Editing a nanobody against a bacterial GIY-YIG domain-containing protein

The target is a GIY-YIG domain-containing protein from bacteria, and the sequence shown may be only one domain of it: MFTVYVLKSLKNEKRYIGYTSKKLDIRLAEHNSGNSSWTRNNGPFQFVYQEEYQTKTEAIKREKFLKSGQGRKFLDQILKK
The binder is a nanobody, numbered here simply by position along its chain, and its starting sequence is: QVQLQESGGGLVQAGGSLRLSCAGSGRIDSSFILAWFRQAPGKEREFVSSISWSGRTIVYRDSVKGRFTIARDNAANAVYLQMNSLKPEDTAVYYCAAQDFDRVKTYWGQGTQVTVSS

Here is the predicted structure of the unmutated complex.
């Protein structure tokens, strides 16, 4: 089971799009731990959207779509920005 | 390459129900999310609902949650929108969409008019 997820920075409203095979609460805690310069500079984060997929390949392809211009427009609509 | 055809629109009284259908032709597989959007005159096209290939991920616009139900039939290349407790603000042209995340492309139907009278 793979989850494609969208985070929003509580600091600056930036979005992060990723995928994980981990439980989402664990993955969020990793992002909020500040282990990278990006997460330190832009955290803390909250989850705002998710989709579940059976395969890693599906998750990678959907992540790529959500990072595209079409995906951004879709996310804007469902997140009411 | 993918073509979508909506049907089931019409005129209905407030509080009534309609069921929209969308028939797809061409290859629609597990790399697709199917969705419904709508557009009222003078407004931008807005998201209504989406459903993944497996049916595991379903999303509704907040204003239709609890009133509308999306479903898909993969064998028939079809997606449906059951619309209950219709309100005048639901009046719009409803569009079926197929998001192909393998090719990074969205296919659109031509739309079906839904008119809800008070």
The structures and the direction of every binding change described here come from computation, and no experiment has confirmed them.

Trial 1 makes three edits to the starting nanobody: T57D in CDR2, and F101L and D102K in CDR3. In the parent, T57 rests against the target's E51 and its side chain hydrogen-bonds to the backbone of E52. F101 sits among the target's Y53, K61, R62 and F65, and D102 forms a salt bridge with K61. The triple variant ranks worse, so the parent stays. Its modelled placement is too uncertain for new contacts to be read. One likely problem is that K102 would set a positive charge against the positive K61, but the three edits cannot be separated here.

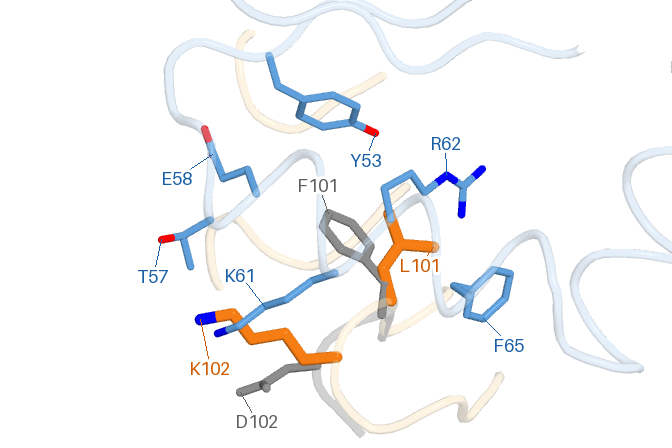
Close-up of F101L and D102K laid onto the earlier design's pose, with old side chains in gray, new ones in orange and target residues, including Y53, K61, R62 and F65, in blue. Dashes in these pictures mark polar contacts in a single prediction; the text counts only contacts that most of the models share.

Trial 2 changes one of those positions alone, with D102L. The parent's aspartate still holds its salt bridge to the target's K61. The edit is expected to reduce affinity, and the parent is kept. No reliable pose comes out for L102, but leucine has no charge to offer a lysine, which probably accounts for at least part of the loss.

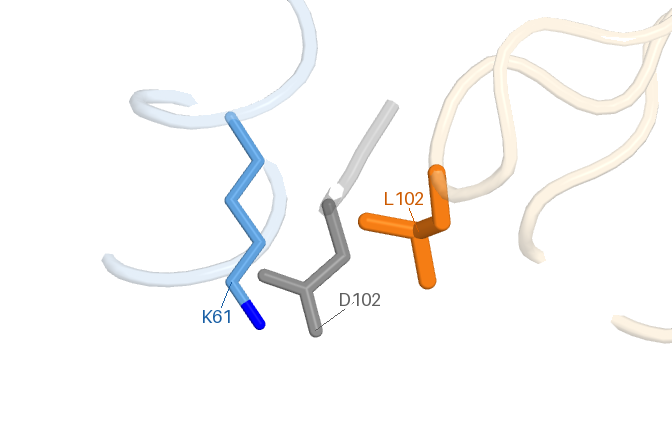
Close-up of D102L beside the target's K61.

Trial 3 turns to CDR2 with R56I. In the parent, R56 only grazes the target's M1 and Q54. The edit is predicted to bind more tightly, and I56 is carried forward. The isoleucine now lies against the target's E52. The arginine's charge seemed to earn little here, so a compact hydrophobic side chain with a firmer contact is a plausible gain.

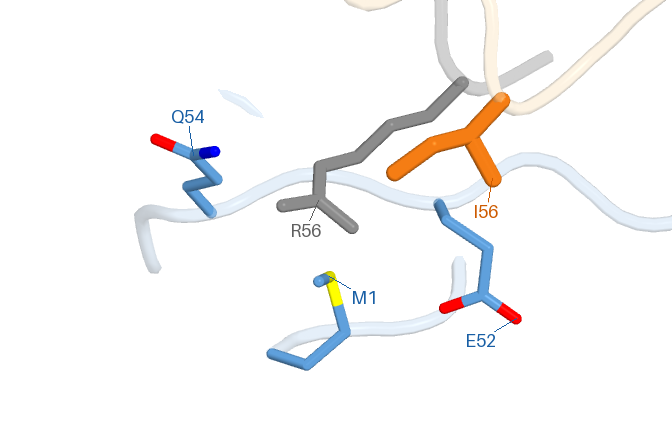
Close-up of R56I with the target's M1, E52 and Q54.

Trial 4 makes a small change in CDR1, I33V. In the parent, I33 leans on the target's R62. The variant ranks better and becomes the parent. V33 keeps the same R62 contact, so the contacts do not explain the improvement; all that plainly differs is a slightly smaller side chain.

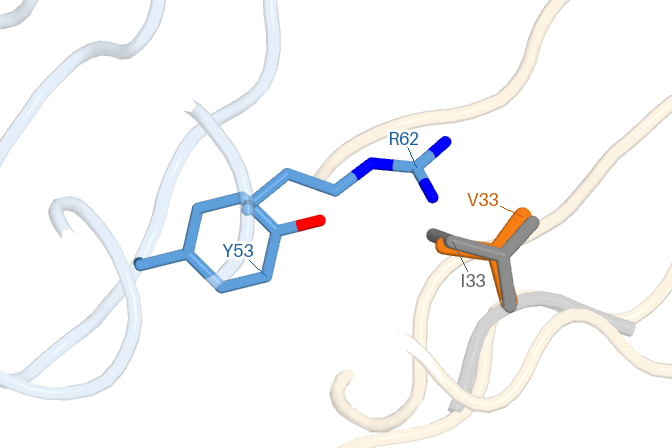
Close-up of I33V with the target's Y53 and R62.

Trial 5 is F101W in CDR3. The parent's phenylalanine still nestles among the target's Y53, K61, R62 and F65. This edit is expected to hurt, and F101 stays. W101 keeps all four neighbors and adds E58, yet other parts of the loop lose touch: V104 gives up its contact with F65 and its backbone hydrogen bond to Q70, and T106 loses its own backbone hydrogen bond to Q70. The larger ring may be gaining its contacts at the expense of the rest of CDR3.

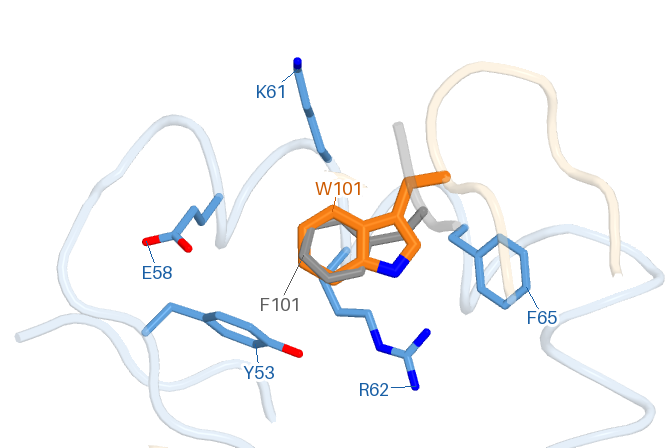
Close-up of F101W among the target's Y53, E58, K61, R62 and F65.

Trial 6 pairs S30K in CDR1 with I56L in CDR2. In the parent, S30 hydrogen-bonds to the target's E58, while I56 touches M1 and E52. Together the edits are expected to enhance affinity, and both are carried forward. K30 loses the hydrogen bond and only skims E58, though its positive charge may still suit that acidic residue. L56 meets the same two residues as before. Which edit brings the gain is not resolved.

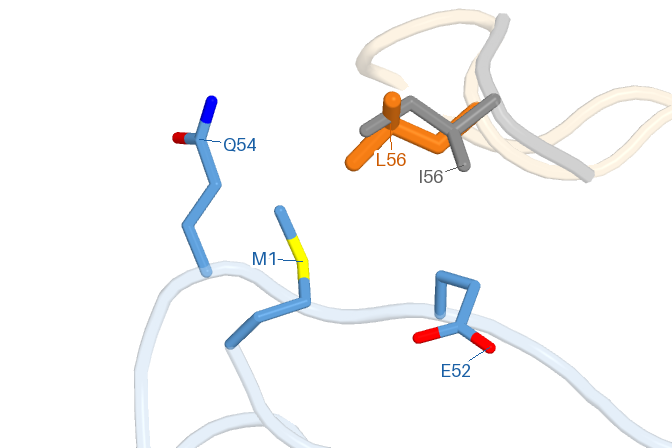
Close-up of I56L with the target's M1, E52 and Q54.

Trial 7 combines F32Y, L56I and F101W. F32 makes no steady contact with the target in the parent; L56 covers M1 and E52; F101 now reaches E58 as well as Y53, K61, R62 and F65. The variant ranks far worse and is dropped. Y32 still finds no steady partner, I56 shifts to E52 and Q54, and W101 keeps the same five neighbors as F101. Elsewhere, D102 no longer rests against K61, and V104 again loses F65 and its backbone hydrogen bond to Q70. As in trial 5, W101 beside V104 coincides with a weakened loop, though the other two edits may contribute.

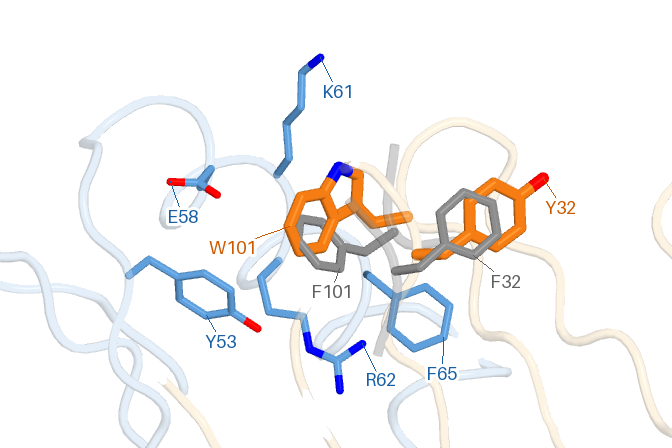
Close-up of F101W and F32Y with the target's Y53, E58, K61, R62 and F65.

Trial 8 is V104F in CDR3. The parent's valine touches the target's F65 and makes a backbone hydrogen bond to Q70. The edit is predicted to bind more weakly, so V104 remains. This is not what the contacts suggest: F104 keeps both interactions and adds K64 and S68, and K30 settles more firmly against E58. The contacts do not explain the result.

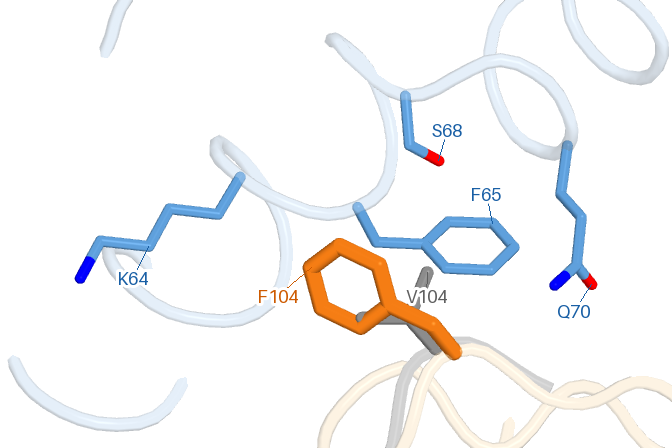
Close-up of V104F with the target's K64, F65, S68 and Q70.

Trial 9 brings together L56R, Q99Y and F101Y. In the parent, L56 covers the target's M1 and E52, Q99 hydrogen-bonds to R62 and lies against F65 and F74, and F101 fills its five-residue site. The variant ranks far worse, and the parent stands. None of the three new side chains can be placed with confidence. Adding polar or charged groups where L56 and F101 make hydrophobic contacts may be costly, but the blame cannot be divided.

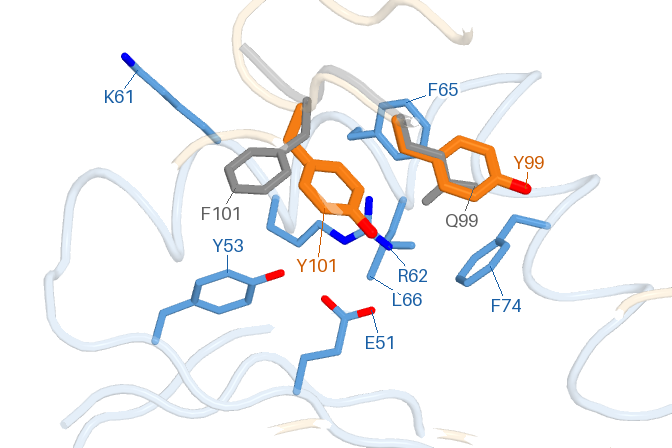
Close-up of F101Y and Q99Y laid onto the earlier design's pose, with target residues including Y53, R62, F65 and F74.

Trial 10 joins V33T, F101W and V104F. In the parent, V33 leans on the target's R62, F101 sits among Y53, E58, K61, R62 and F65, and V104 touches F65 and makes a backbone hydrogen bond to Q70. The trio ranks better, and all three edits are carried forward. T33 merely brushes Y53 and R62. W101 keeps the five neighbors of F101, and F104 spreads over K64, F65 and S68. The backbone hydrogen bonds from positions 104 and 106 to Q70 are gone, but S31 gains a hydrogen bond to K61 and L56 gains Y53. F101W and V104F each ranked worse alone, so their value seems to depend on company, perhaps because the two large rings suit each other. V33T has no trial of its own.

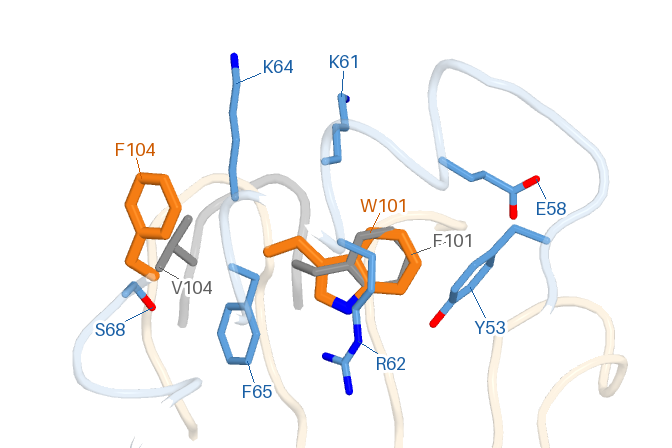
Close-up of F101W and V104F with target residues including Y53, R62, K64, F65 and S68.

Trial 11 is D102W. The parent's D102 still forms the salt bridge to the target's K61. The edit is expected to hurt badly, and D102 stays. W102 does lie against K61, but it cannot replace the lost opposite charge, and S31 loses its hydrogen bond to the same lysine.

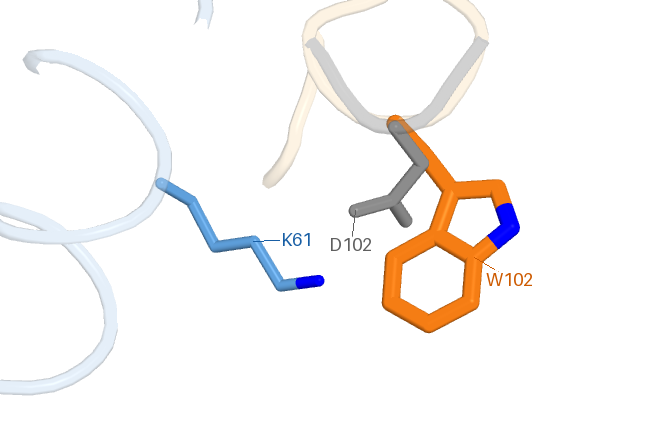
Close-up of D102W beside the target's K61.

Trial 12 is T57I in CDR2. T57 touches the target's E51, and its side chain hydrogen-bonds to the backbone of E52. The variant is predicted to bind far more weakly and is set aside. I57 contacts E51 and Y53, but it has no polar group with which to keep the hydrogen bond. Next to it, L56 loses M1, E52 and Y53 altogether.

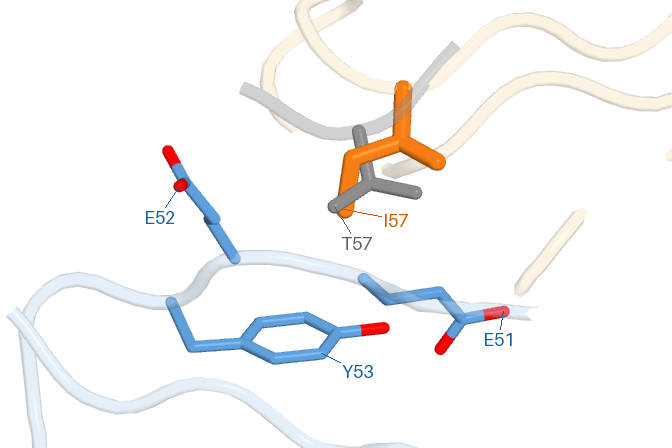
Close-up of T57I with the target's E51, E52 and Y53.

Trial 13 is W101F, which restores the starting residue at that position while F104 and T33 remain. W101 fills the site formed by the target's Y53, E58, K61, R62 and F65. The edit ranks far worse, and the tryptophan is kept. F101 has no trustworthy pose in this setting. A likely reason is that the smaller ring fills the site less well now that its surroundings have changed.

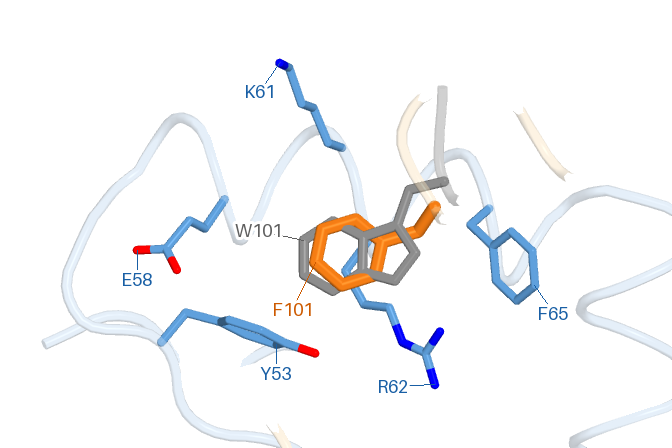
Close-up of W101F among the target's Y53, E58, K61, R62 and F65.

Trial 14 makes three edits at the edge of the interface: S52Y, D100N and K105M. In the parent, S52 lightly meets the target's Y53, D100 lightly meets F65, and K105 does the same with F65 and Q70. The set is expected to reduce affinity greatly, and none of it is kept. No new contact can be trusted. Tyrosine is much bulkier than serine and may crowd its surroundings, but the trial does not show which edit does the damage.

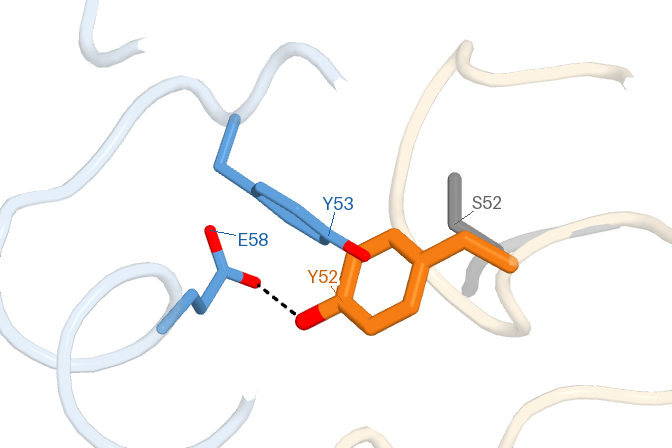
Close-up of S52Y with the target's Y53 and E58.

Trial 15 combines S31R, S50T and T106I. In the parent, S31 hydrogen-bonds to the target's K61, S50 just reaches F74, and T106 hydrogen-bonds to Q70. The variant ranks worse, and the parent holds. T50 gains a fuller contact with F74, while I106 touches Q70 without the hydrogen bond. R31 rests against K61, and D102 loses some of its contact there. Two positive charges side by side are a plausible cost, though the edits are not separated.

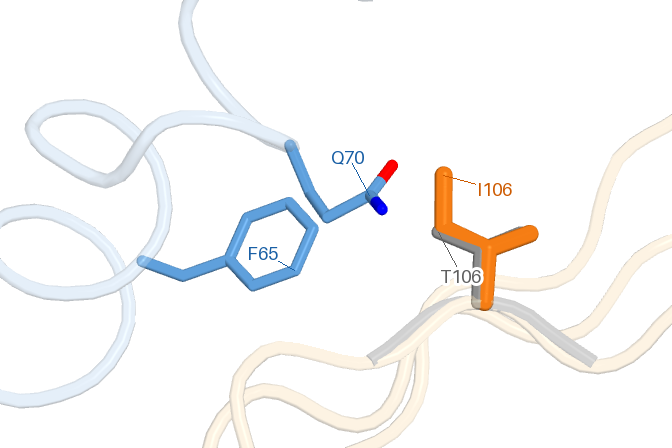
Close-up of T106I with the target's F65 and Q70.

Trial 16 is S54A in CDR2. S54 makes only a glancing contact with the target's Q54. The edit ranks level with the parent, which is retained. A54 makes the same slight contact, so losing the serine's hydroxyl appears to matter little.

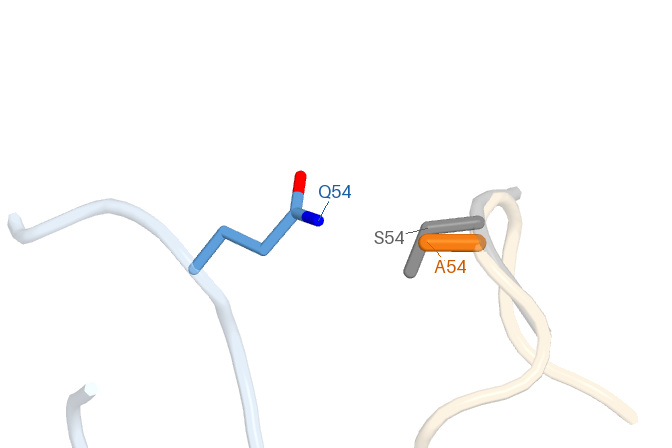
Close-up of S54A beside the target's Q54.

The best design is therefore the one from trial 10, which differs from the start by S30K, I33T, R56L, F101W and V104F and is predicted to bind far more tightly than the start: QVQLQESGGGLVQAGGSLRLSCAGSGRIDKSFTLAWFRQAPGKEREFVSSISWSGLTIVYRDSVKGRFTIARDNAANAVYLQMNSLKPEDTAVYYCAAQDWDRFKTYWGQGTQVTVSS

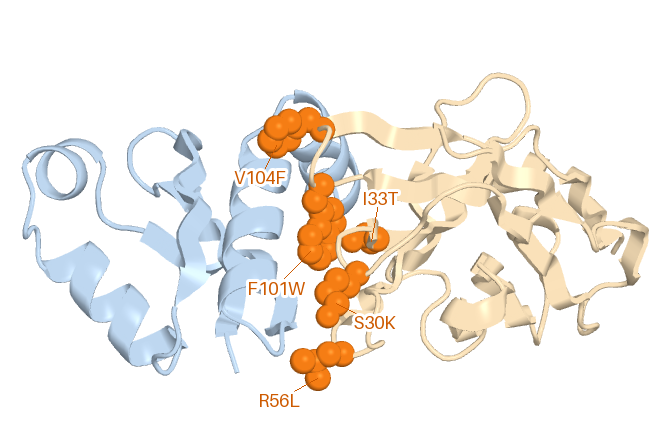
The whole final complex, with the target in pale blue, the binder in pale orange and the side chains that differ from the start as orange spheres.

For this target, the predictions favor a nanobody whose CDR3 covers the patch around Y53, E58, K61, R62 and F65. Position 101 wants a large aromatic side chain, and the best choice depends on its neighbors: phenylalanine ranks better beside V104, tryptophan once F104 and T33 are present. Position 104 follows the same pattern, with phenylalanine favored only in that combination. Position 102 wants a negative charge to pair with the target's K61; leucine and tryptophan each rank worse there, and lysine fares no better in a mixed trial. Added positive charge near K61 is best avoided.

In CDR2, position 56 favors a hydrophobic side chain over arginine, although leucine's edge over isoleucine is not isolated. Position 57 wants a small side chain that can hydrogen-bond to the backbone of the target's E52, as threonine does. Q99, which reaches R62, F65 and F74, and the framework residues R45 and F47, which meet the target's helix end around Q77, are also worth keeping, though Q99 was changed only alongside others and the framework pair never was. Position 33 tolerates small side chains, and K30 is acceptable near E58, but neither threonine nor lysine has been tested alone. The broader lesson is that a side chain can gain contacts and still rank worse, so neighboring positions are best judged together.